# Side-chain replacements in a minibinder against an AAA ATPase

The target was an AAA ATPase from the Terrabacteria group, possibly a single domain of it.

Target sequence: MIISEVSQGQKAPYSVSGTVLTVGTVAIDLQERQQSVQNVVNVCLDNQLQTMAEGLGAWYVATIVIPPRQRQLTPTGELDEDENEIMTEIGLPLDTNRVELRLWGLPQAYNQESIPEESNEEVSE

Starting binder sequence: GLRMSYKNREKLREIKKLEEAIEAGDNSKLAYYIKKSAIIARELAKEMGLNFDFSNIPDDVSSIDPDNLDAFNGAIATLMQFIQEVKKYQ

This is the structural model for those sequences.
């Protein structure tokens, strides 16, 4: 995954499990969201600057750039009338190394205790 | 619902360039697009009779540092919300 910091402030925590990216409390299945064209998904805070959600809001938290689906020409195993291989185009699985996660700075008003502890970290005492 | 005039559609087209820059990740021009969009958005809101809260947009956007977008994150987010609000009238 390509990580870019848009600004200098503290960033939301993130993790990747398989094809699912979690930013704060927001989980996005990157493979499910991949399309034939680039797909950009934003995560923002609400008007109270406390709750993260996918889509537009009052403050940018993250911008996720999912690349277009890669395709490969693959032989069908059959020949045409001229004995040439008949080809088909198949979609390749998402390569998560091609996904860009752009992180914006969190506002000072943001309280990280709004993020459920089990979803983003182990609390050890 | 109410359909936008041609002149108001031209203004919407101009402020959509901020949206395009964010989606493309073209941070090099964000300061320019924030400044331009802030002016046009206020004009467009006035002409359409929209009561939109622009208070998160500082009066002096000319000094925006492209490397310190934290100071203007709320302004960017406000302009993006305004763009979506106006799109409802297309």
């Amino acid at each position: 995954m390509i990580i870019s910091e848009v600004s200098q402030g503290q960033k939301a925590p993130y993790s990747v499990s398989g094809t699912v990216l979690t930013v704060g409390t927001v989980a996005i299945d990157l493979q499910e969201r991949q399309q034939s064209v680039q797909n950009v998904v934003n995560v923002c805070l609400d008007n109270q600057l406390q709750t993260m959600a996918e889509g537009l809001g009052a403050w940018y938290v993250a911008t996720i750039v999912i690349p277009p689906r890669q395709r490969q020409l693959t032989p069908t195993g059959e020949l045409d009338e001229d004995e040439n291989e008949i080809m088909t185009e198949i979609g390749l699985p998402l390569d998560t190394n091609r996904v860009e996660l752009r992180l914006w700075g969190l506002p000072q008003a943001y309280n990280q205790e709004s993020i459920p502890e089990e979803s983003n970290e182990e609390v050890s005492e | 619902g109410l359909r936008m005039s041609y002149k108001n559609r031209e203004k919407l087209r101009e402020i959509k360039k901020l949206e395009e820059a964010i989606e493309a990740g073209d941070n090099s021009k964000l300061a320019y697009y924030i400044k331009k969009s802030a002016i046009i958005a206020r004009e467009l809101a006035k002409e359409m009779g929209l009561n939109f809260d622009f208070s998160n947009i500082p009066d002096d956007v000319s000094s925006i540092d492209p490397d310190n977008l934290d100071a203007f994150n709320g302004a960017i987010a406000t302009l993006m919300q305004f763009i979506q609000e106006v799109k409802k009238y297309q």

All structures and binding effects described here were computed, not measured in a laboratory.

## L69→R

Binder residue L69, in helix 3, lightly grazed the target's V6 and S7. Replacing it with arginine was predicted to diminish binding greatly, and the starting design remained the running best. The mutant had no reliable docked position. A long, charged side chain may have been hard to accommodate beside this target loop.

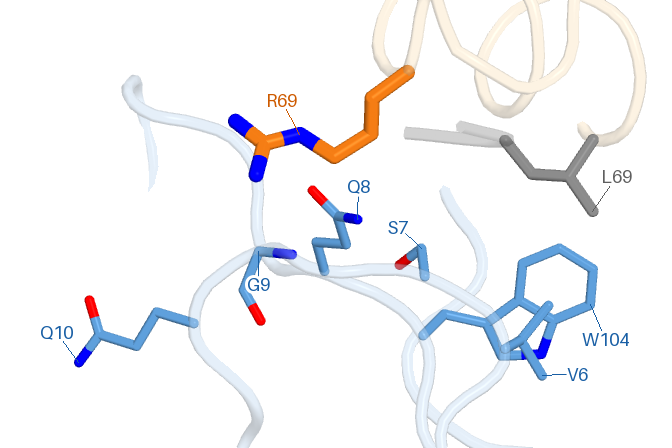
L69→R, overlaid on the earlier pose near target V6, S7 and W104, with the old side chain gray, the new one orange and target residues blue. In every panel, a dashed line is a polar contact in that particular model; some don't hold up in repeat predictions, and the text doesn't count them.

## K16→E

K16, in the binder's first helix, made no lasting contact with the target. With glutamate there, the design was predicted to bind better and became the running best. E16 also stayed clear of the target, although binder N27 gained a hydrogen bond to the backbone of target V6 and binder Q81 stopped packing against target G57. Charge reversal may have acted indirectly, as the contacts offered no clear explanation.

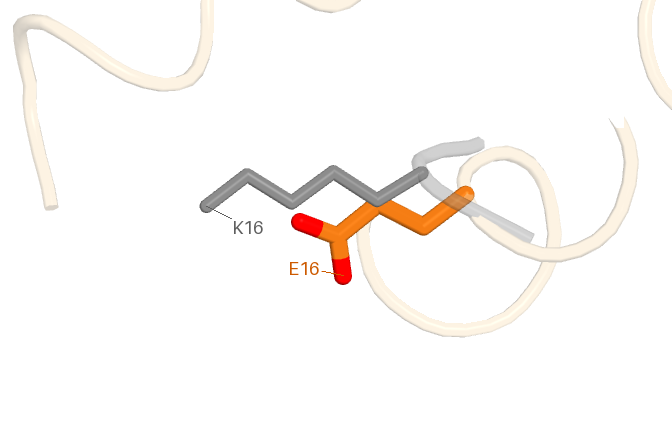
K16→E, with no target residue near enough to be drawn.

## A24→G and A77→Q

Binder A24 hydrogen-bonded through its backbone to target R102, while A77, in helix 3, rested against target A58 and Y60. When they became glycine and glutamine, the modelled interaction got much weaker, and neither replacement was kept. No dependable complex emerged. Glycine could have loosened helix 1, or glutamine could have crowded the target strand.

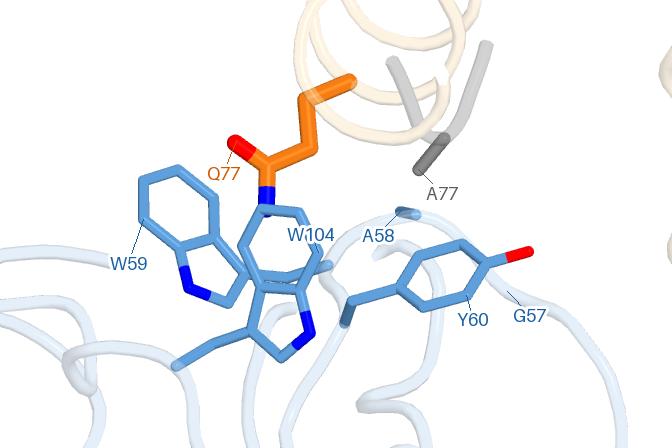
A77→Q beside target A58, W59 and Y60.

## A77→N

Here binder A77 alone was changed, exchanging the methyl group that lay against target A58 and Y60 for an amide. The mutant was far inferior by the score and was discarded. Once more the binder could not be placed with confidence. This replacement sufficed to disrupt the predicted complex, suggesting a snug site with little room for a larger, polar group.

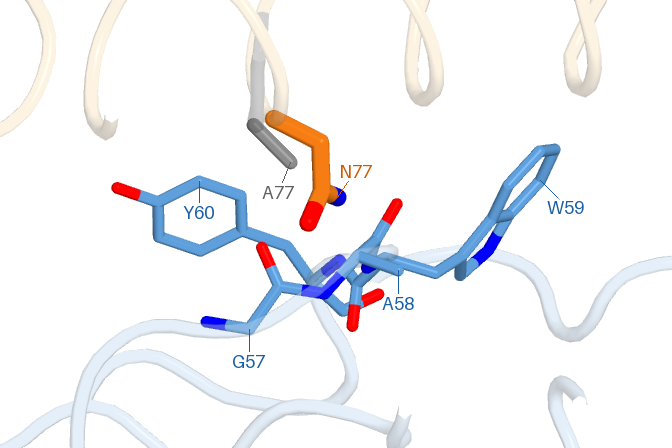
A77→N, superimposed on the earlier pose near target A58 and Y60.

## N73→Y

Binder N73, in helix 3, lay against target W59 and Y60 and hydrogen-bonded to the Y60 backbone. Tyrosine in its place was computed to be strongly unfavorable, so the running best stood. No convincing binding arrangement was found. Although an aromatic ring might seem suited to these neighbors, it probably could not reproduce the amide's hydrogen bond and may have been too bulky.

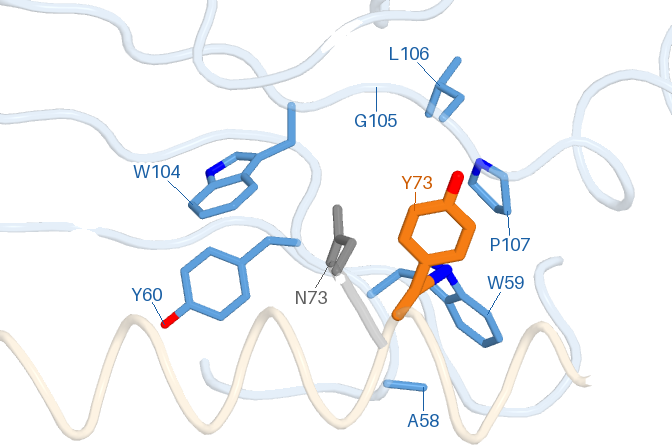
N73→Y among target W59, Y60 and W104.

## I22→L and L30→V

Binder I22 packed against target Y60 and made a backbone hydrogen bond to R102, whereas L30, in helix 2, only brushed target W104. Substituting leucine and valine, respectively, was predicted to boost binding, and both were carried forward.

L22 kept the isoleucine's contacts and also reached W104, while V30 had no persistent partner. Binder N73 gained packing against W104 too, and Q81 regained it against target G57, but the hydrogen bonds from N27 and Q81 to the target backbone disappeared. Better coverage of the tryptophan was a plausible cause, though the two replacements were not separated.

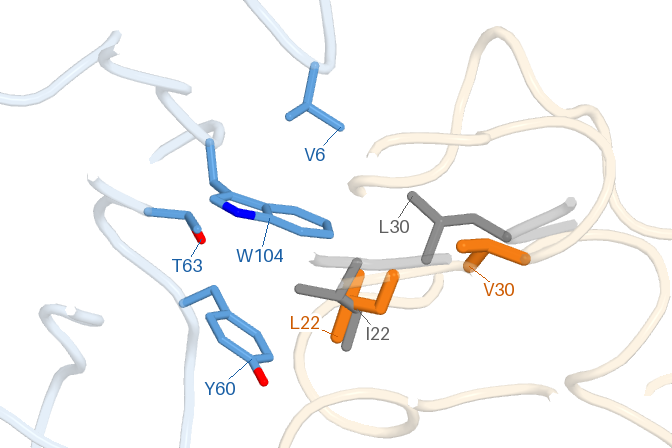
I22→L and L30→V with target V6, Y60 and W104.

## N73→Q and Q81→S

Binder N73 now touched target W59, Y60 and W104 while bonding to the Y60 backbone, and Q81 leaned on target G57. Changing them to glutamine and serine left predicted binding about the same, and the running best was retained. Q73 preserved the asparagine's contacts, suggesting that either amide could serve. S81 made no stable contact, and packing lapsed between binder D70 and target S7, and between binder A77 and M80 and target Y60.

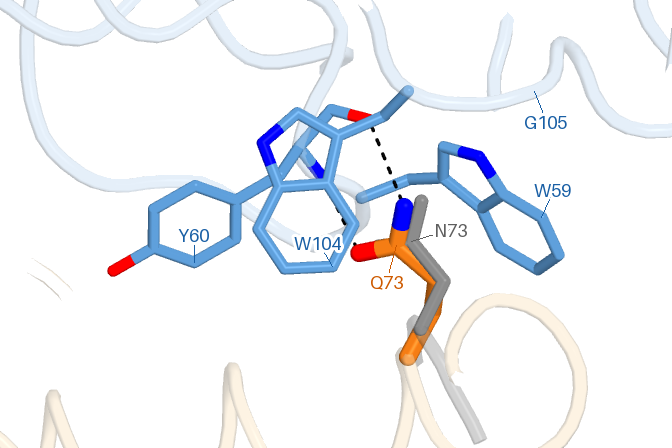
N73→Q next to target W59, Y60 and W104.

## L22→N and G25→A

Binder L22 lay against target Y60 and W104, with its backbone bonded to R102, which the binder's loop residue G25 scarcely touched. The mutant carrying N22 and A25 was predicted to bind far worse and was set aside. N22 hydrogen-bonded to Y60 but lost the packing and the R102 bond, while A25 stayed peripheral. A polar contact may have been poor compensation for hydrophobic cover, although removing the loop glycine could also have mattered.

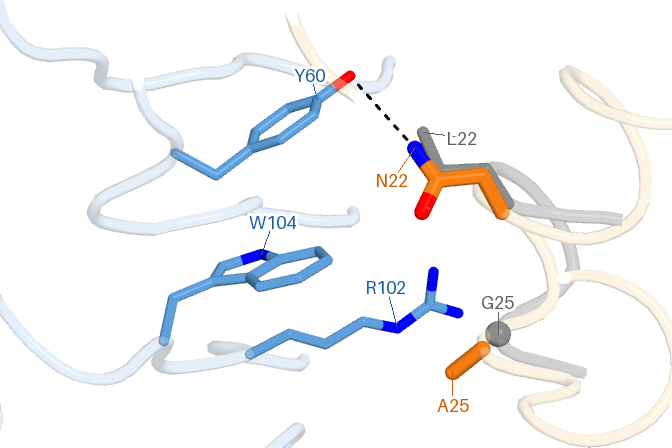
L22→N and G25→A near target Y60, R102 and W104.

## L22→E and G74→R

Glutamate replaced binder L22, the neighbor of target Y60 and W104, and arginine replaced G74, which barely reached target A58 and W59. The modelled interaction weakened, and the pair was dropped. E22 retained Y60 and the backbone bond to R102 but lost W104. Binder R74, L69 and D70 all came to lie against W59, while D70 lost its hydrogen bonds to target S7 and G105. The added packing apparently did not offset these losses.

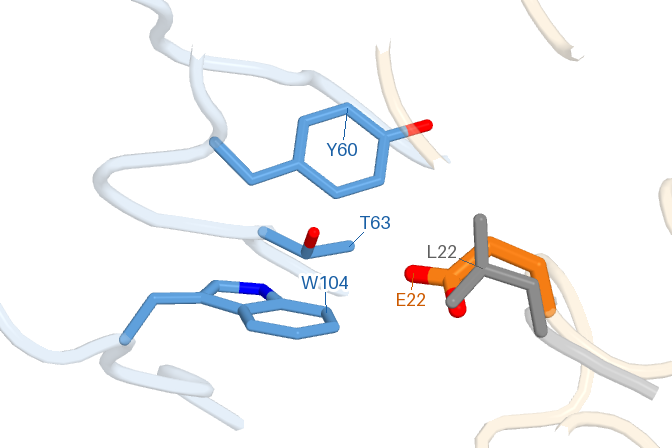
L22→E beside target Y60, T63 and W104.

## L22→V and N73→F

Binder L22 and N73 both contacted target Y60 and W104, with N73 also touching W59 and bonding to the Y60 backbone. Valine and phenylalanine at these positions proved far inferior by the score, leaving the running best unchanged. The prediction gave no trustworthy pose. Phenylalanine, like tyrosine, lacked the amide, but the shorter valine may have shared responsibility.

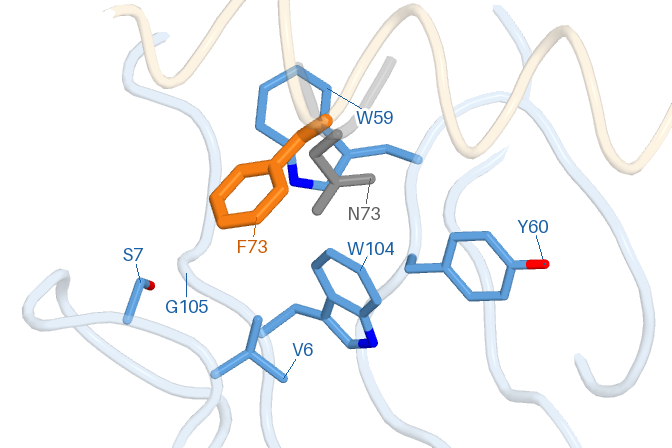
N73→F, laid onto the earlier pose among target W59, Y60 and W104.

## N73→Q and M80→A

Binder N73, bonded to the target's Y60 backbone, again became glutamine, this time with alanine replacing M80, which packed against target L56 and Y60. The combination was computed to be favorable and became the running best. Both new residues kept their predecessors' contacts, and only binder D70's packing against target S7 was lost. Because Q73 had appeared earlier in a neutral pair, the smaller residue at 80 may have helped helix 3 settle, but S81 could also have masked a benefit of Q73.

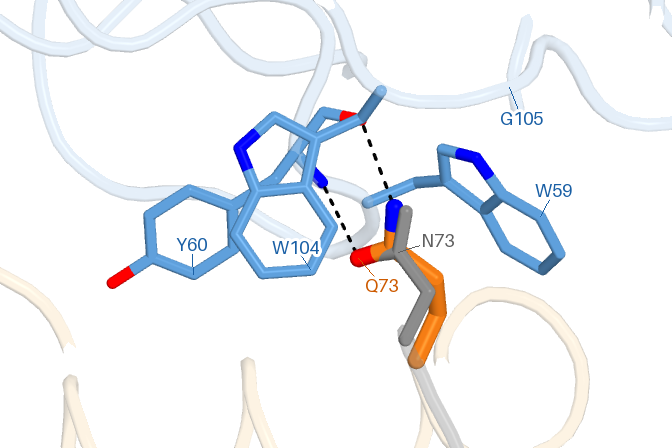
N73→Q with target W59, Y60, W104 and G105.

## D70→T

Binder D70, in helix 3, hydrogen-bonded to target S7 and to the backbone of G105, against which it also packed. Threonine was predicted to diminish binding and was not adopted. T70 kept the S7 bond, added one to the target's Q8 backbone and touched W59, but lost G105, while binder L69 stopped packing against target V6. Aspartate's carboxylate seemed better suited to bridging the two target loops.

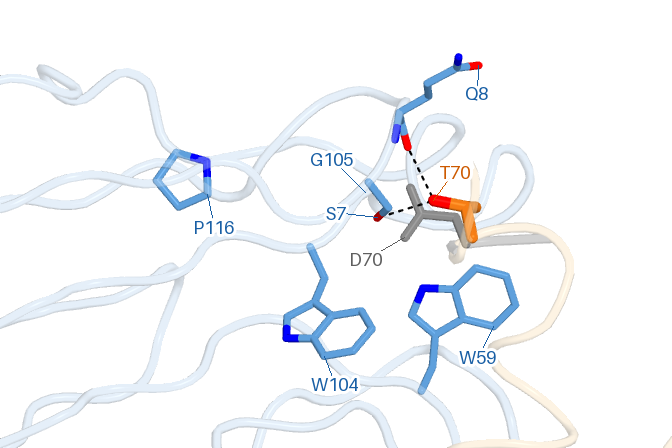
D70→T near target S7, Q8, W59 and G105.

## A24→S and D70→E

Serine replaced binder A24, whose backbone bonded to target R102, and glutamate replaced D70, the link between target S7 and G105. Predicted binding became much worse, and the running best held. S24 maintained its bond, but E70 merely packed against target Q8. Binder Q73 took over the bonds to S7 and G105 while losing its packing against Y60, and L69 left target V6. The longer acid probably fitted poorly, although a serine effect could not be excluded.

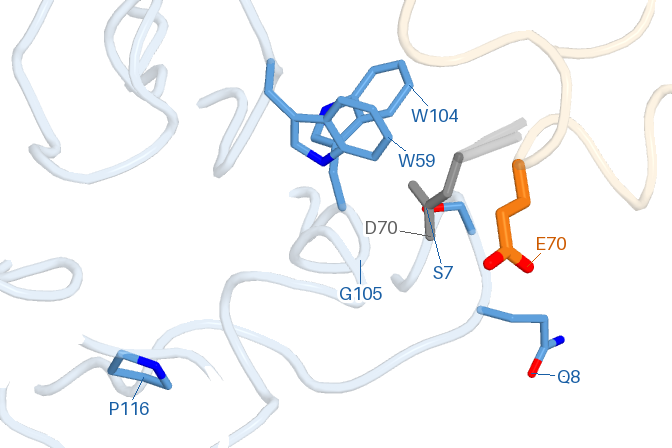
D70→E alongside target S7, Q8 and G105.

## E23→W and Q73→I

Binder E23 rested on target V40 and bonded through its backbone to R102, while Q73 sat among target W59, Y60 and W104. With tryptophan and isoleucine in their places, the modelled interaction got far weaker, and the mutant was rejected. It had no well-defined pose. Isoleucine could not supply a side-chain hydrogen bond to the Y60 backbone, though tryptophan's bulk was another possible cause.

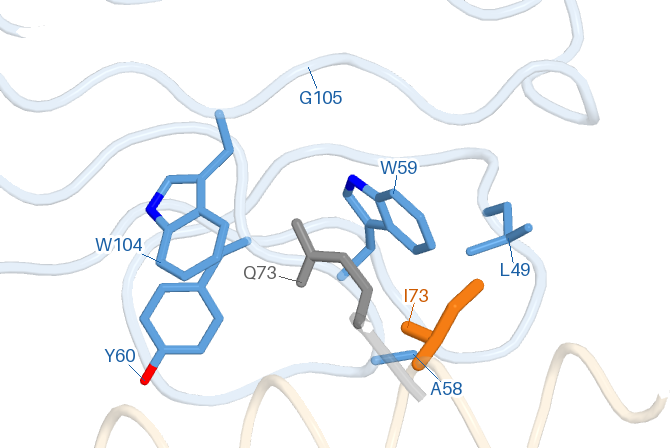
Q73→I near target W59, Y60 and W104.

## L22→F and N27→W

In the running best, binder L22 packed against target W104 and bonded to R102, while N27 only skimmed target V6. Introducing phenylalanine and tryptophan, respectively, was computed to be unfavorable, and neither was retained. F22 kept the R102 bond and touched Y60 and W104, and W27 contacted V6 and W104. However, binder A24 lost its bond to R102, and D70 shifted from target G105 toward S7 and Q8. The larger rings may have displaced the binder from these polar anchors.

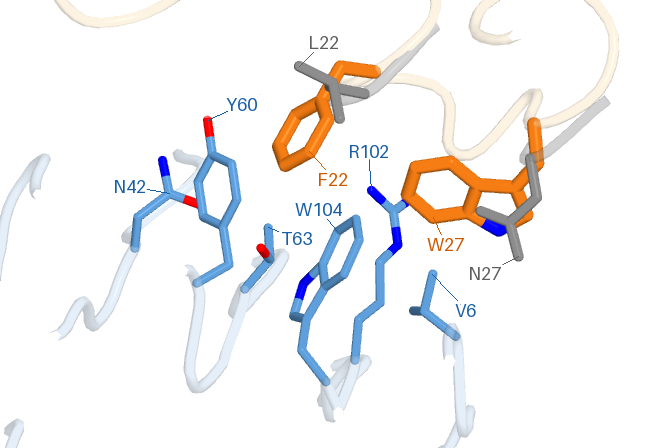
L22→F and N27→W with target V6, Y60, R102 and W104.

## N27→Q and A77→M

Binder N27, at the fringe of target V6, became glutamine, and A77, seated against target A58 and Y60, became methionine. This mutant was predicted to bind far worse and did not displace the running best. Its placement on the target was uncertain. Since methionine is nonpolar, the result suggested that size mattered at 77, although Q27 was not tested alone.

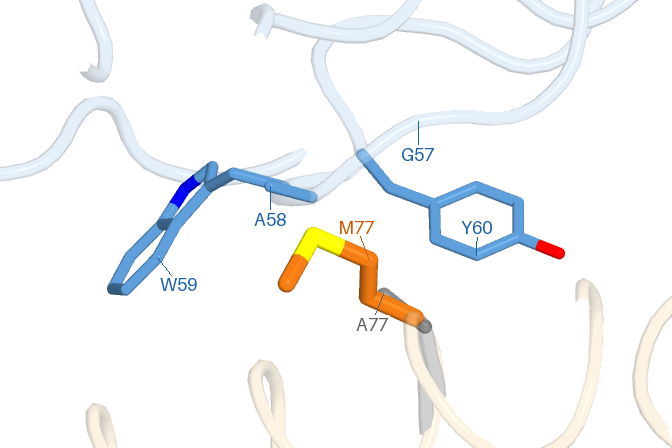
A77→M, overlaid on the earlier pose beside target A58 and Y60.

## The best design and what the target favors

The best design carried K16→E, I22→L, L30→V, N73→Q and M80→A. It was predicted to bind far better than the starting design, with a confidently modelled interface.

Final binder sequence: GLRMSYKNREKLREIEKLEEALEAGDNSKVAYYIKKSAIIARELAKEMGLNFDFSNIPDDVSSIDPDNLDAFQGAIATLAQFIQEVKKYQ

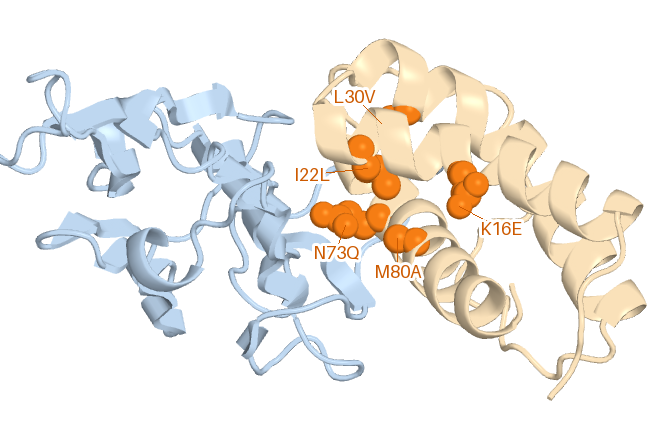
The final complex, with the target pale blue, the binder pale orange and the side chains that differ from the start as orange spheres.

The predictions favored covering target Y60 and W104 with moderately sized hydrophobic residues, namely binder L22 and I76, while the backbone of binder positions 22 to 24 hydrogen-bonded to target R102. Along helix 3, they favored aspartate at 70 to bridge target S7 and G105, an amide at 73 to bond to the Y60 backbone, and alanine at 77 against A58 and Y60. Alanine sufficed at 80, where it joined binder Q81 and Q84 against target L56. Binder L69 and E23 added packing against target V6 and V40, respectively.

The predictions argued against arginine at 69, larger side chains at 77, aromatic or branched hydrophobic residues at 73, and threonine or glutamate at 70. Polar, shorter or aromatic substitutes for L22 also fared poorly, though these, like several of the others, were seen only in paired replacements. Added packing was not favored when it came at the cost of the hydrogen bonds to target R102 or G105.